Editing a minibinder against a GIY-YIG domain protein

A loop tryptophan, flanked by histidines, was the most distinctive residue of this site on a GIY-YIG domain-containing protein. The binder was a helical, 67-residue miniprotein. All structures and binding effects here were inferred by computation, not observed.

Target sequence: MKGTYTLLIKLPRDREIKIGALGEIMFREGGYAYVGSGLKSLEARIERHLREEKRYHWHIDYFLPESKIKKVIYIESDKRKECVIAYKLDEVFSKIEDFGSSDCKCKSHLFFSKHISKLEEKIVSIFREIGSKPRKW

Starting binder: QPLTEAERLRDYLHDELAEVDDFDEVLEEMLRQATDPDVRRVLEAALKDARYAKRAREEARRRNPRQ

Folding the sequences together gives this model.
């Protein structure tokens, strides 16, 4: 299927992580939301994120080994919605500058809150606002 | 509404080519042929990350050589 998704991620302690060519970034303990789209295969994209054994290429690949995906929430959509969602998250939450967004005009696709439940609540609200019922993976 | 060439390329790079050996060389060849500025931007970003990933794998290999 085609769609847009968010990864709800817990980082269990403060960590400095080298995010590929983006460099060393200090990450705070807490919750993170990563936004992406899979317009060829949403399933394949999500399954790659959940897989432990993979070559690291994308920024998110360097972050995930240090953290834990707690939930994946998605919508089916023929259109790329990741920047719309990212813009709305940026209004409320801190962003990790330039994370996962080098090929689009969004400033980031990774957002932070000390309380992961606040990220989830806002993500569900955003998905419903854009006319799609959120689904859990 | 149809995806742009750059949007299709982004998905293709992420889903099809990320695990290919010598991904950086494939990206370099695509970049030599690309003229669309948005396509070039996608390829350049991917190439920077692919080169870093390749170097990091080679460095890890040298630190723990097994034969």
């Amino acid at each position: 299927m085609k769609g847009t998704y968010t990864l709800l991620i817990k980082l269990p302690r403060d960590r400095e992580i080298k995010i590929g060519a983006l460099g060393e970034i200090m990450f705070r303990e807490g919750g993170y939301a990563y936004v992406g789209s899979g317009l060829k295969s949403l399933e394949a994209r999500i399954e790659r994120h959940l897989r432990e054994e993979k070559r690291y290429h994308w920024h998110i690949d360097y972050f995930l080994p240090e953290s834990k995906i707690k939930k994946v929430i998605y919508i089916e959509s023929d259109k790329r919605k990741e920047c719309v969602i990212a813009y709305k998250l940026d209004e409320v939450f801190s962003k990790i500058e330039d994370f996962g967004s080098s090929d689009c005009k969004c400033k980031s696709h990774l957002f932070f809150s000390k309380h992961i439940s606040k990220l989830e609540e806002k993500i569900v609200s955003i998905f419903r606002e854009i006319g799609s019922k959120p689904r859990k993976w | 509404q149809p995806l742009t060439e750059a949007e299709r390329l982004r998905d293709y790079l992420h889903d099809e080519l990320a695990e290919v050996d010598d991904f950086d060389e494939v990206l370099e060849e695509m970049l030599r042929q690309a003229t669309d500025p948005d396509v070039r931007r996608v390829l350049e970003a991917a190439l920077k990350d692919a080169r870093y990933a390749k170097r990091a794998r080679e460095e890890a290999r040298r630190r723990n050589p097994r034969q």

The starting binder, which could not be placed reliably on the target, was the first working design. Each step was made on, and compared with, the working design of the moment. Edits always name binder residues.

Step 1. Taken as a pair, E16G+E19R appeared to disfavor binding in the prediction. It removed acids from helix 1 and the following loop, but neither version docked convincingly, so no contacts explained the difference. It was dropped.

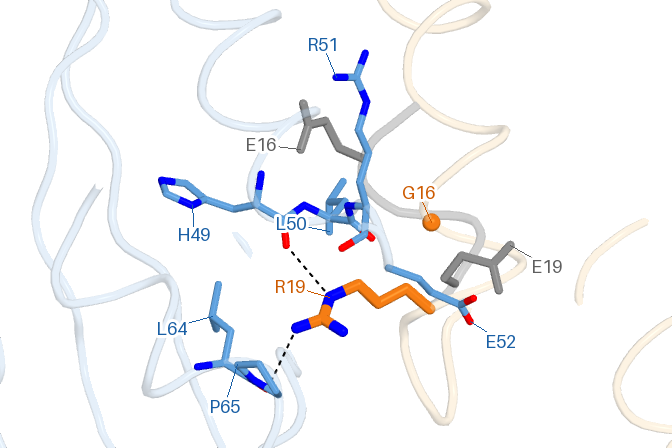
E16G+E19R near target H49, R51 and E52, with the old binder overlaid on the new pose (old side chains gray, new orange, target blue). These views use one predicted model apiece and draw its polar contacts as dashes; only those that persist from model to model count as bonds in the text.

Step 2. After D15E+A45G, the binder was predicted to bind far tighter, and a credible interface emerged. E15, in helix 1, lay against target G38, L39 and K40, hydrogen-bonded to the L39 and K40 backbone, and formed salt bridges with target R45 and R80. Glutamate's extra methylene plausibly brought its charge within reach. G45, in helix 3, only grazed target S102. Neither edit was isolated, and both entered the working design.

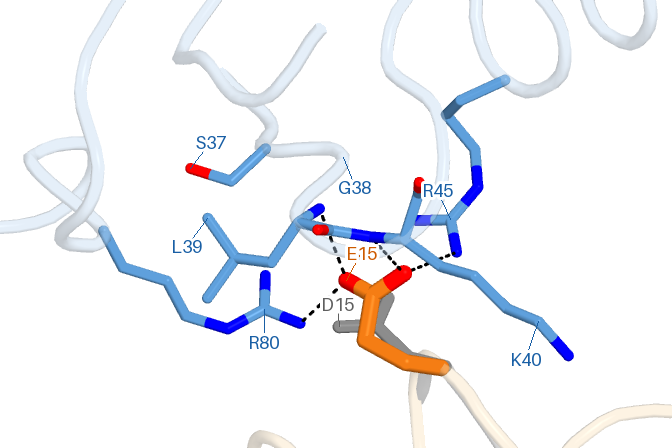
D15E among target G38, L39, K40, R45 and R80, with the old binder overlaid on the new pose.

Step 3. In this binder, R10D+D11E+E15D greatly reduced predicted binding, leaving no dependable placement. In helix 1, R10 had paired with target E82 and D103, and D11 with target R80. Putting an acid beside acids and shortening E15 were both plausible causes. The edits were discarded.

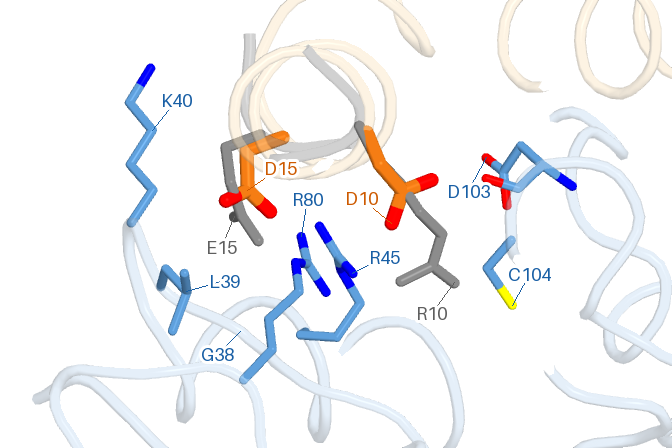
R10D and E15D overlaid on the earlier pose, near target K40, R45, R80 and D103.

Step 4. Taken together, R10A+E16P+K48I appeared strongly to disfavor binding, and the modelled docking became uncertain. The edits removed R10's salt bridges and E16's bridge to target K40, and replaced the helix 3 lysine resting on target A21. Proline may also have distorted helix 1. None was kept.

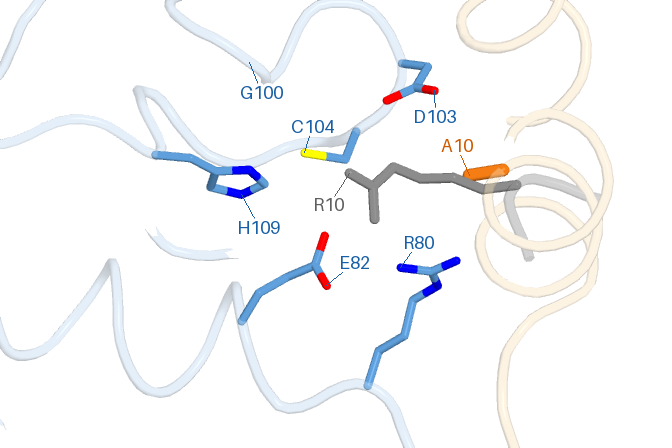
R10A overlaid on the earlier pose, near target E82, D103 and C104.

Step 5. After Y52L, the binder likely bound much more loosely, with no trustworthy computed pose. Y52, in helix 3, had lain against target K18, G20, A21 and Y62. A flat ring presumably suited that surface better than branched leucine. Tyrosine stayed.

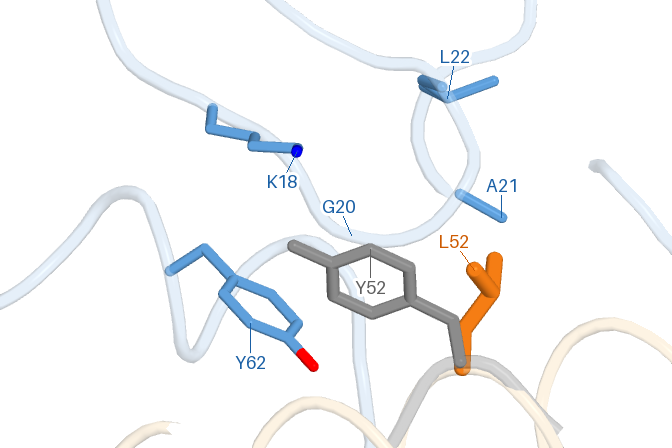
Y52L overlaid on the earlier pose, by target K18, G20, A21 and Y62.

Step 6. In this binder, D11W+E15Y sharply reduced expected binding and left the arrangement unresolved. Both acids had paired with target R80, and E15 also with target R45. Bulky, neutral rings could not supply that charge complementarity, and were rejected.

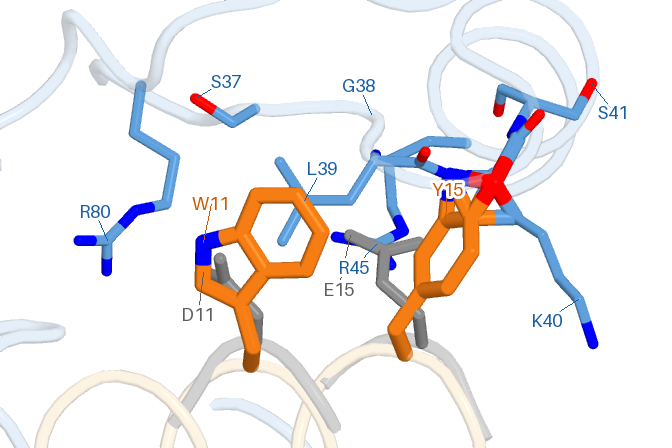
D11W+E15Y near target L39, K40, R45 and R80.

Step 7. Taken on its own, D49I appeared heavily to disfavor predicted binding. D49, in helix 3, had hydrogen-bonded to target H59 and S102. Isoleucine's side chain could make neither bond, which probably explained why the docking became unreliable. Aspartate remained.

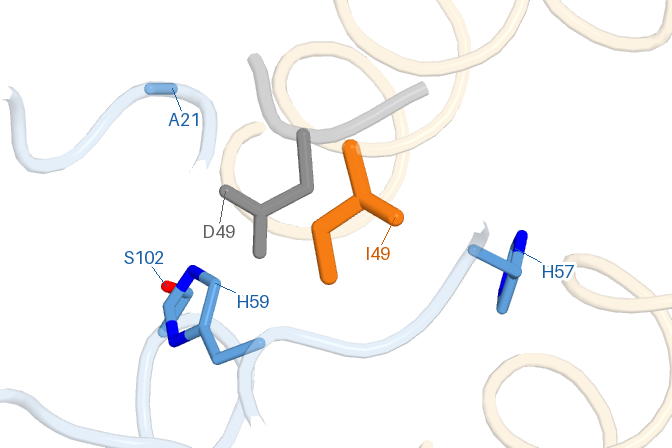
D49I overlaid on the earlier pose, by target H59 and S102.

Step 8. After R10Q+E16Y, the binder was expected to bind far more loosely and could not be positioned with confidence. Although still polar, neither replacement had the charge for the former bridges, R10 to target E82 and D103, and E16 to target K40. Both were set aside.

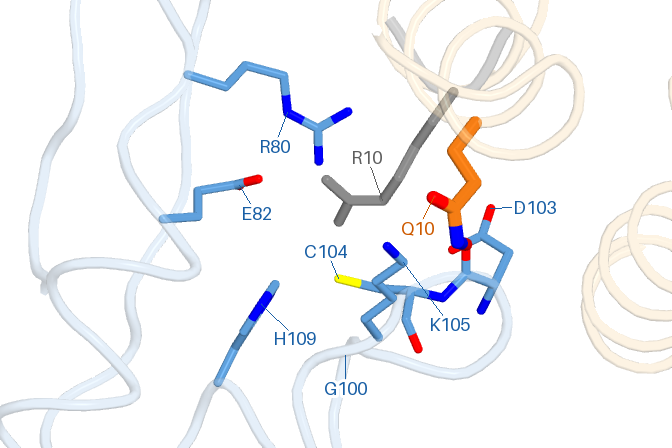
R10Q near target R80, E82 and D103.

Step 9. In this binder, R10L reduced predicted binding, although a pose survived. Leucine still touched target D103 but lost the bridges to E82 and D103 and the contact with C104. Those apparently outweighed any relief from removing a positive charge near target R80, so arginine stayed.

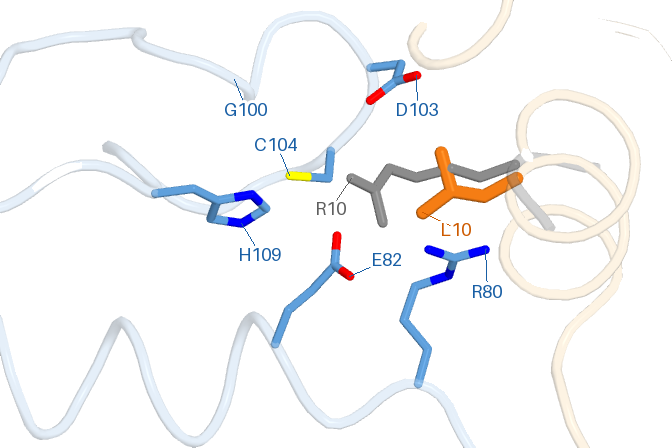
R10L beside target R80, E82, D103 and C104.

Step 10. Taken on its own, Y52H appeared to favor binding in the model and joined the working design. Histidine kept target G20 and A21 but gave up K18 and Y62. Meanwhile binder A56 gained contact with target Y56 and Y62, and binder E19 with target H57, while binder A18 lost a backbone hydrogen bond to H57. Given the leucine result, a smaller but still flat ring may have let the binder settle better.

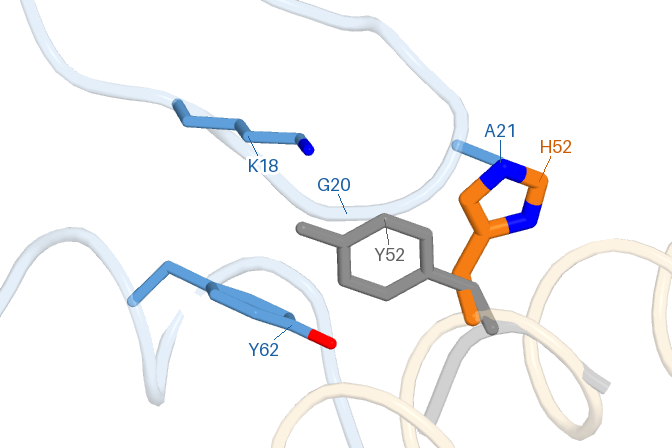
Y52H beside target K18, G20, A21 and Y62.

Step 11. After E15Y+D49E+A56G, the binder was predicted to bind much more loosely, without a settled pose. The set removed E15's charge, lengthened the acid bonded to target H59 and S102, and deleted the methyl touching target Y56 and Y62. Any of these could have mattered, and none was retained.

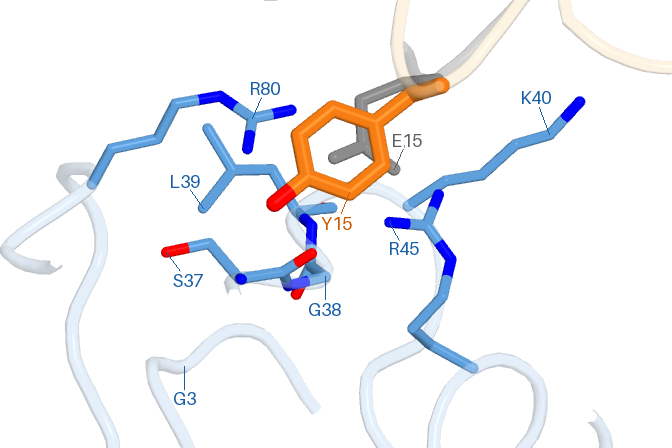
E15Y overlaid on the earlier pose, near target L39, K40, R45 and R80.

Step 12. In this binder, D11Q+G45D greatly reduced computed binding and made the placement doubtful. Glutamine could not preserve D11's salt bridge to target R80. Aspartate added bulk and charge where glycine had skimmed target S102, perhaps crowding it. The pair was dropped.

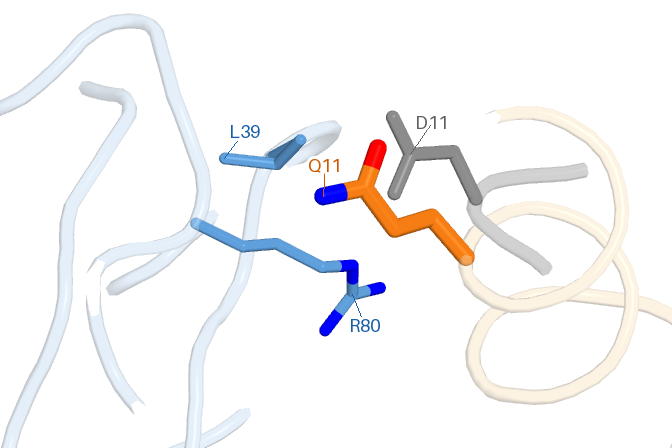
D11Q overlaid on the earlier pose, by target L39 and R80.

Step 13. Taken together, V20I+H52I+R57K appeared strongly to disfavor binding, yielding no convincing model of the complex. Loop residue V20 had only brushed target R55. Binder R57, in helix 3, had leaned on target R55 and Y56 and hydrogen-bonded to the Y56 backbone. Losing the ring at 52 echoed step 5, but was not isolated here. Nothing carried forward.

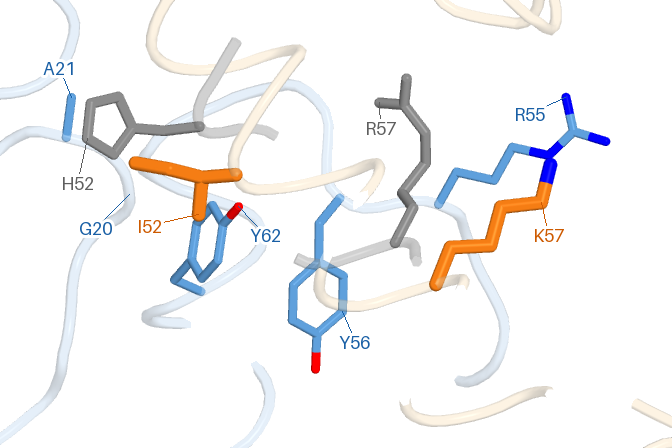
H52I and R57K near target G20, A21, R55, Y56 and Y62.

Step 14. After V42I+A56K, the binder likely bound far more loosely, by prediction. Both helix 3 positions kept their partners, target D103 for 42 and target Y56 and Y62 for 56. Binder R10 gained a hydrogen bond to the target D103 backbone, while binder Q1 lost its bond to target K79 and binder E19 its contact with target H57. These modest shifts did not explain so large a drop. Both edits were discarded.

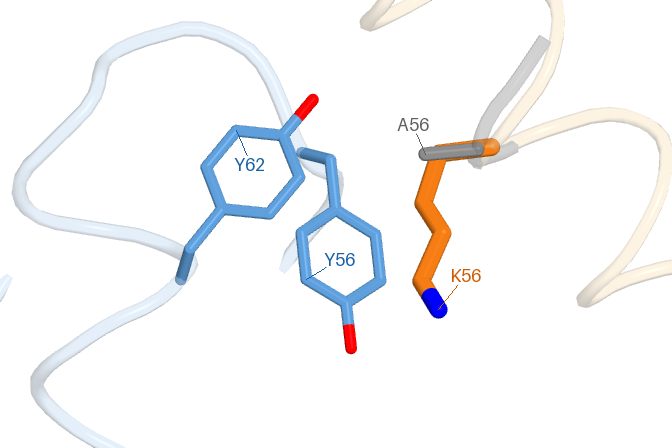
A56K against target Y56 and Y62.

Step 15. In this binder, E19D cut predicted binding severely, and the pose was no longer reliable. E19, in the loop after helix 1, had bridged to target R48, touched H57 and made a backbone hydrogen bond with R55. Aspartate kept the charge, so reach was the likely problem. Glutamate stayed.

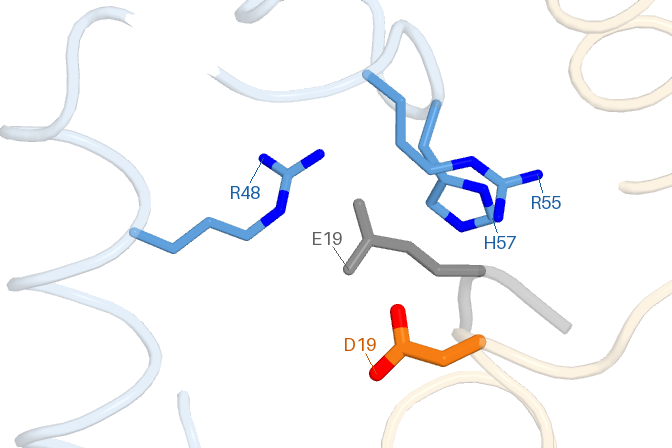
E19D overlaid on the earlier pose, by target R48, R55 and H57.

Step 16. Taken on its own, H14M appeared greatly to disfavor modelled binding, with no clear docking. H14, in helix 1, had rested on target R80 and hydrogen-bonded to D103, besides a backbone bond with target R45. Methionine presumably could not replace that polar ring, and was rejected.

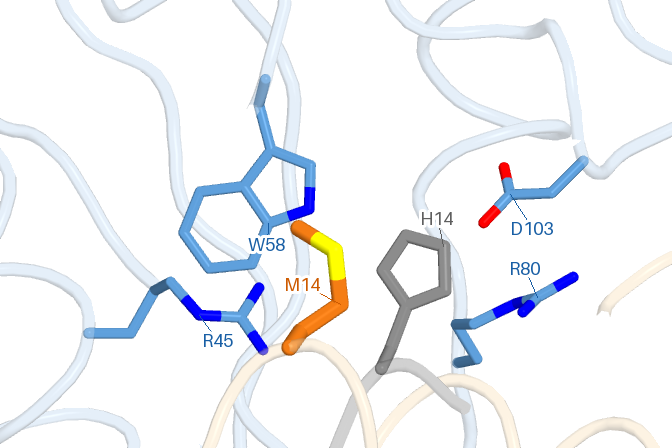
H14M among target R45, W58, R80 and D103.

Step 17. After F23R+A46G+A60V, the binder was predicted to bind far tighter. In helix 2, F23 had rested on target H57, whereas R23 hydrogen-bonded to its backbone and lay against target W58, possibly a cation-pi interaction. In helix 3, V60 turned a glancing touch on target Y56 into real packing, while position 46 still only skimmed target D103. Binder L13 gained contact with target W58 and D103, and binder H14 packed against D103. All three edits entered the working design, their shares unresolved.

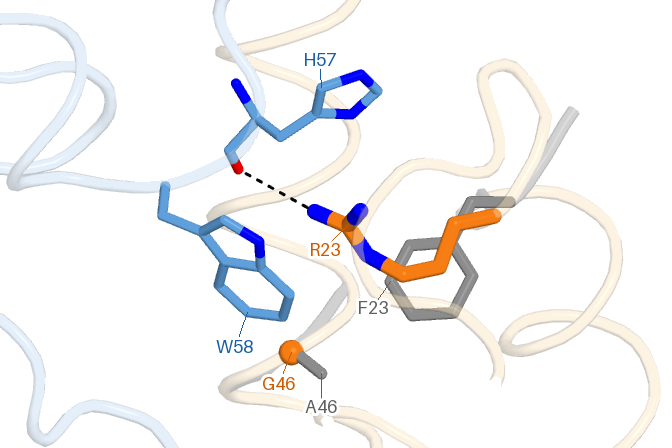
F23R and A46G, shown with target H57 and W58.

Step 18. In this binder, G45N+K48L+A53F greatly reduced expected binding and left the pose uncertain. These helix 3 positions had faced target S102, A21 and H57, respectively. Enlarging the small residues at 45 and 53 may have held the helix away from the target. The set was dropped.

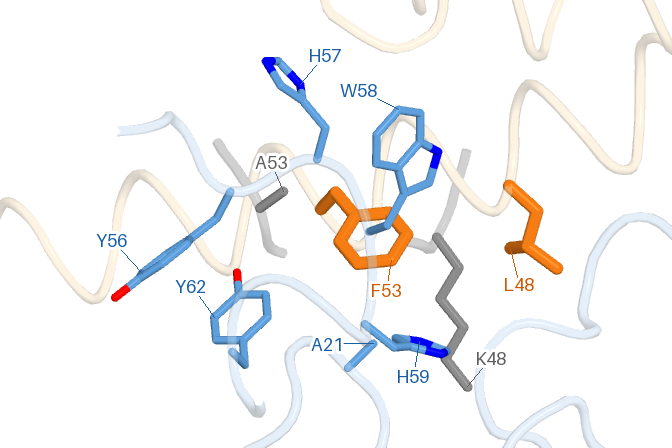
K48L and A53F near target A21, H57 and H59.

The best design overall came from step 17. It carried D15E+F23R+A45G+A46G+Y52H+A60V, with a confidently modelled interface and far better predicted binding than the start.

Final binder: QPLTEAERLRDYLHEELAEVDDRDEVLEEMLRQATDPDVRRVLEGGLKDARHAKRAREEVRRRNPRQ

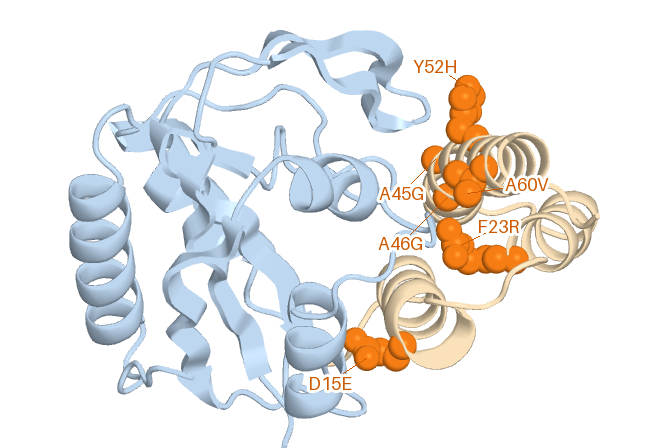
The final complex, with the target pale blue, the binder pale orange and side chains changed from the start as orange spheres.

The predictions favored acids facing the target's basic residues: binder E15 against R45 and R80, E19 against R48 and R51, and D11, E16 and D21 against R80, K40 and R55, respectively. Length mattered at 19 and probably at 15. Target D103 was best served by binder R10, which also reached E82, and H14, while target H59 and S102 suited binder D49.

Around the target's aromatic loop, the favored design placed L13, H14, A18 and R23 on W58, A53 and R57 on H57, and A56 and V60 on Y56. Target G20 and A21 preferred a flat ring at binder 52, ideally histidine among those tried.

The predictions argued against hydrophobic replacements at binder 10, 14 and 49, shortening E19, and branched side chains at 52. Added bulk at 45, 53 and 56 also looked unfavorable, although that evidence came only from combined edits.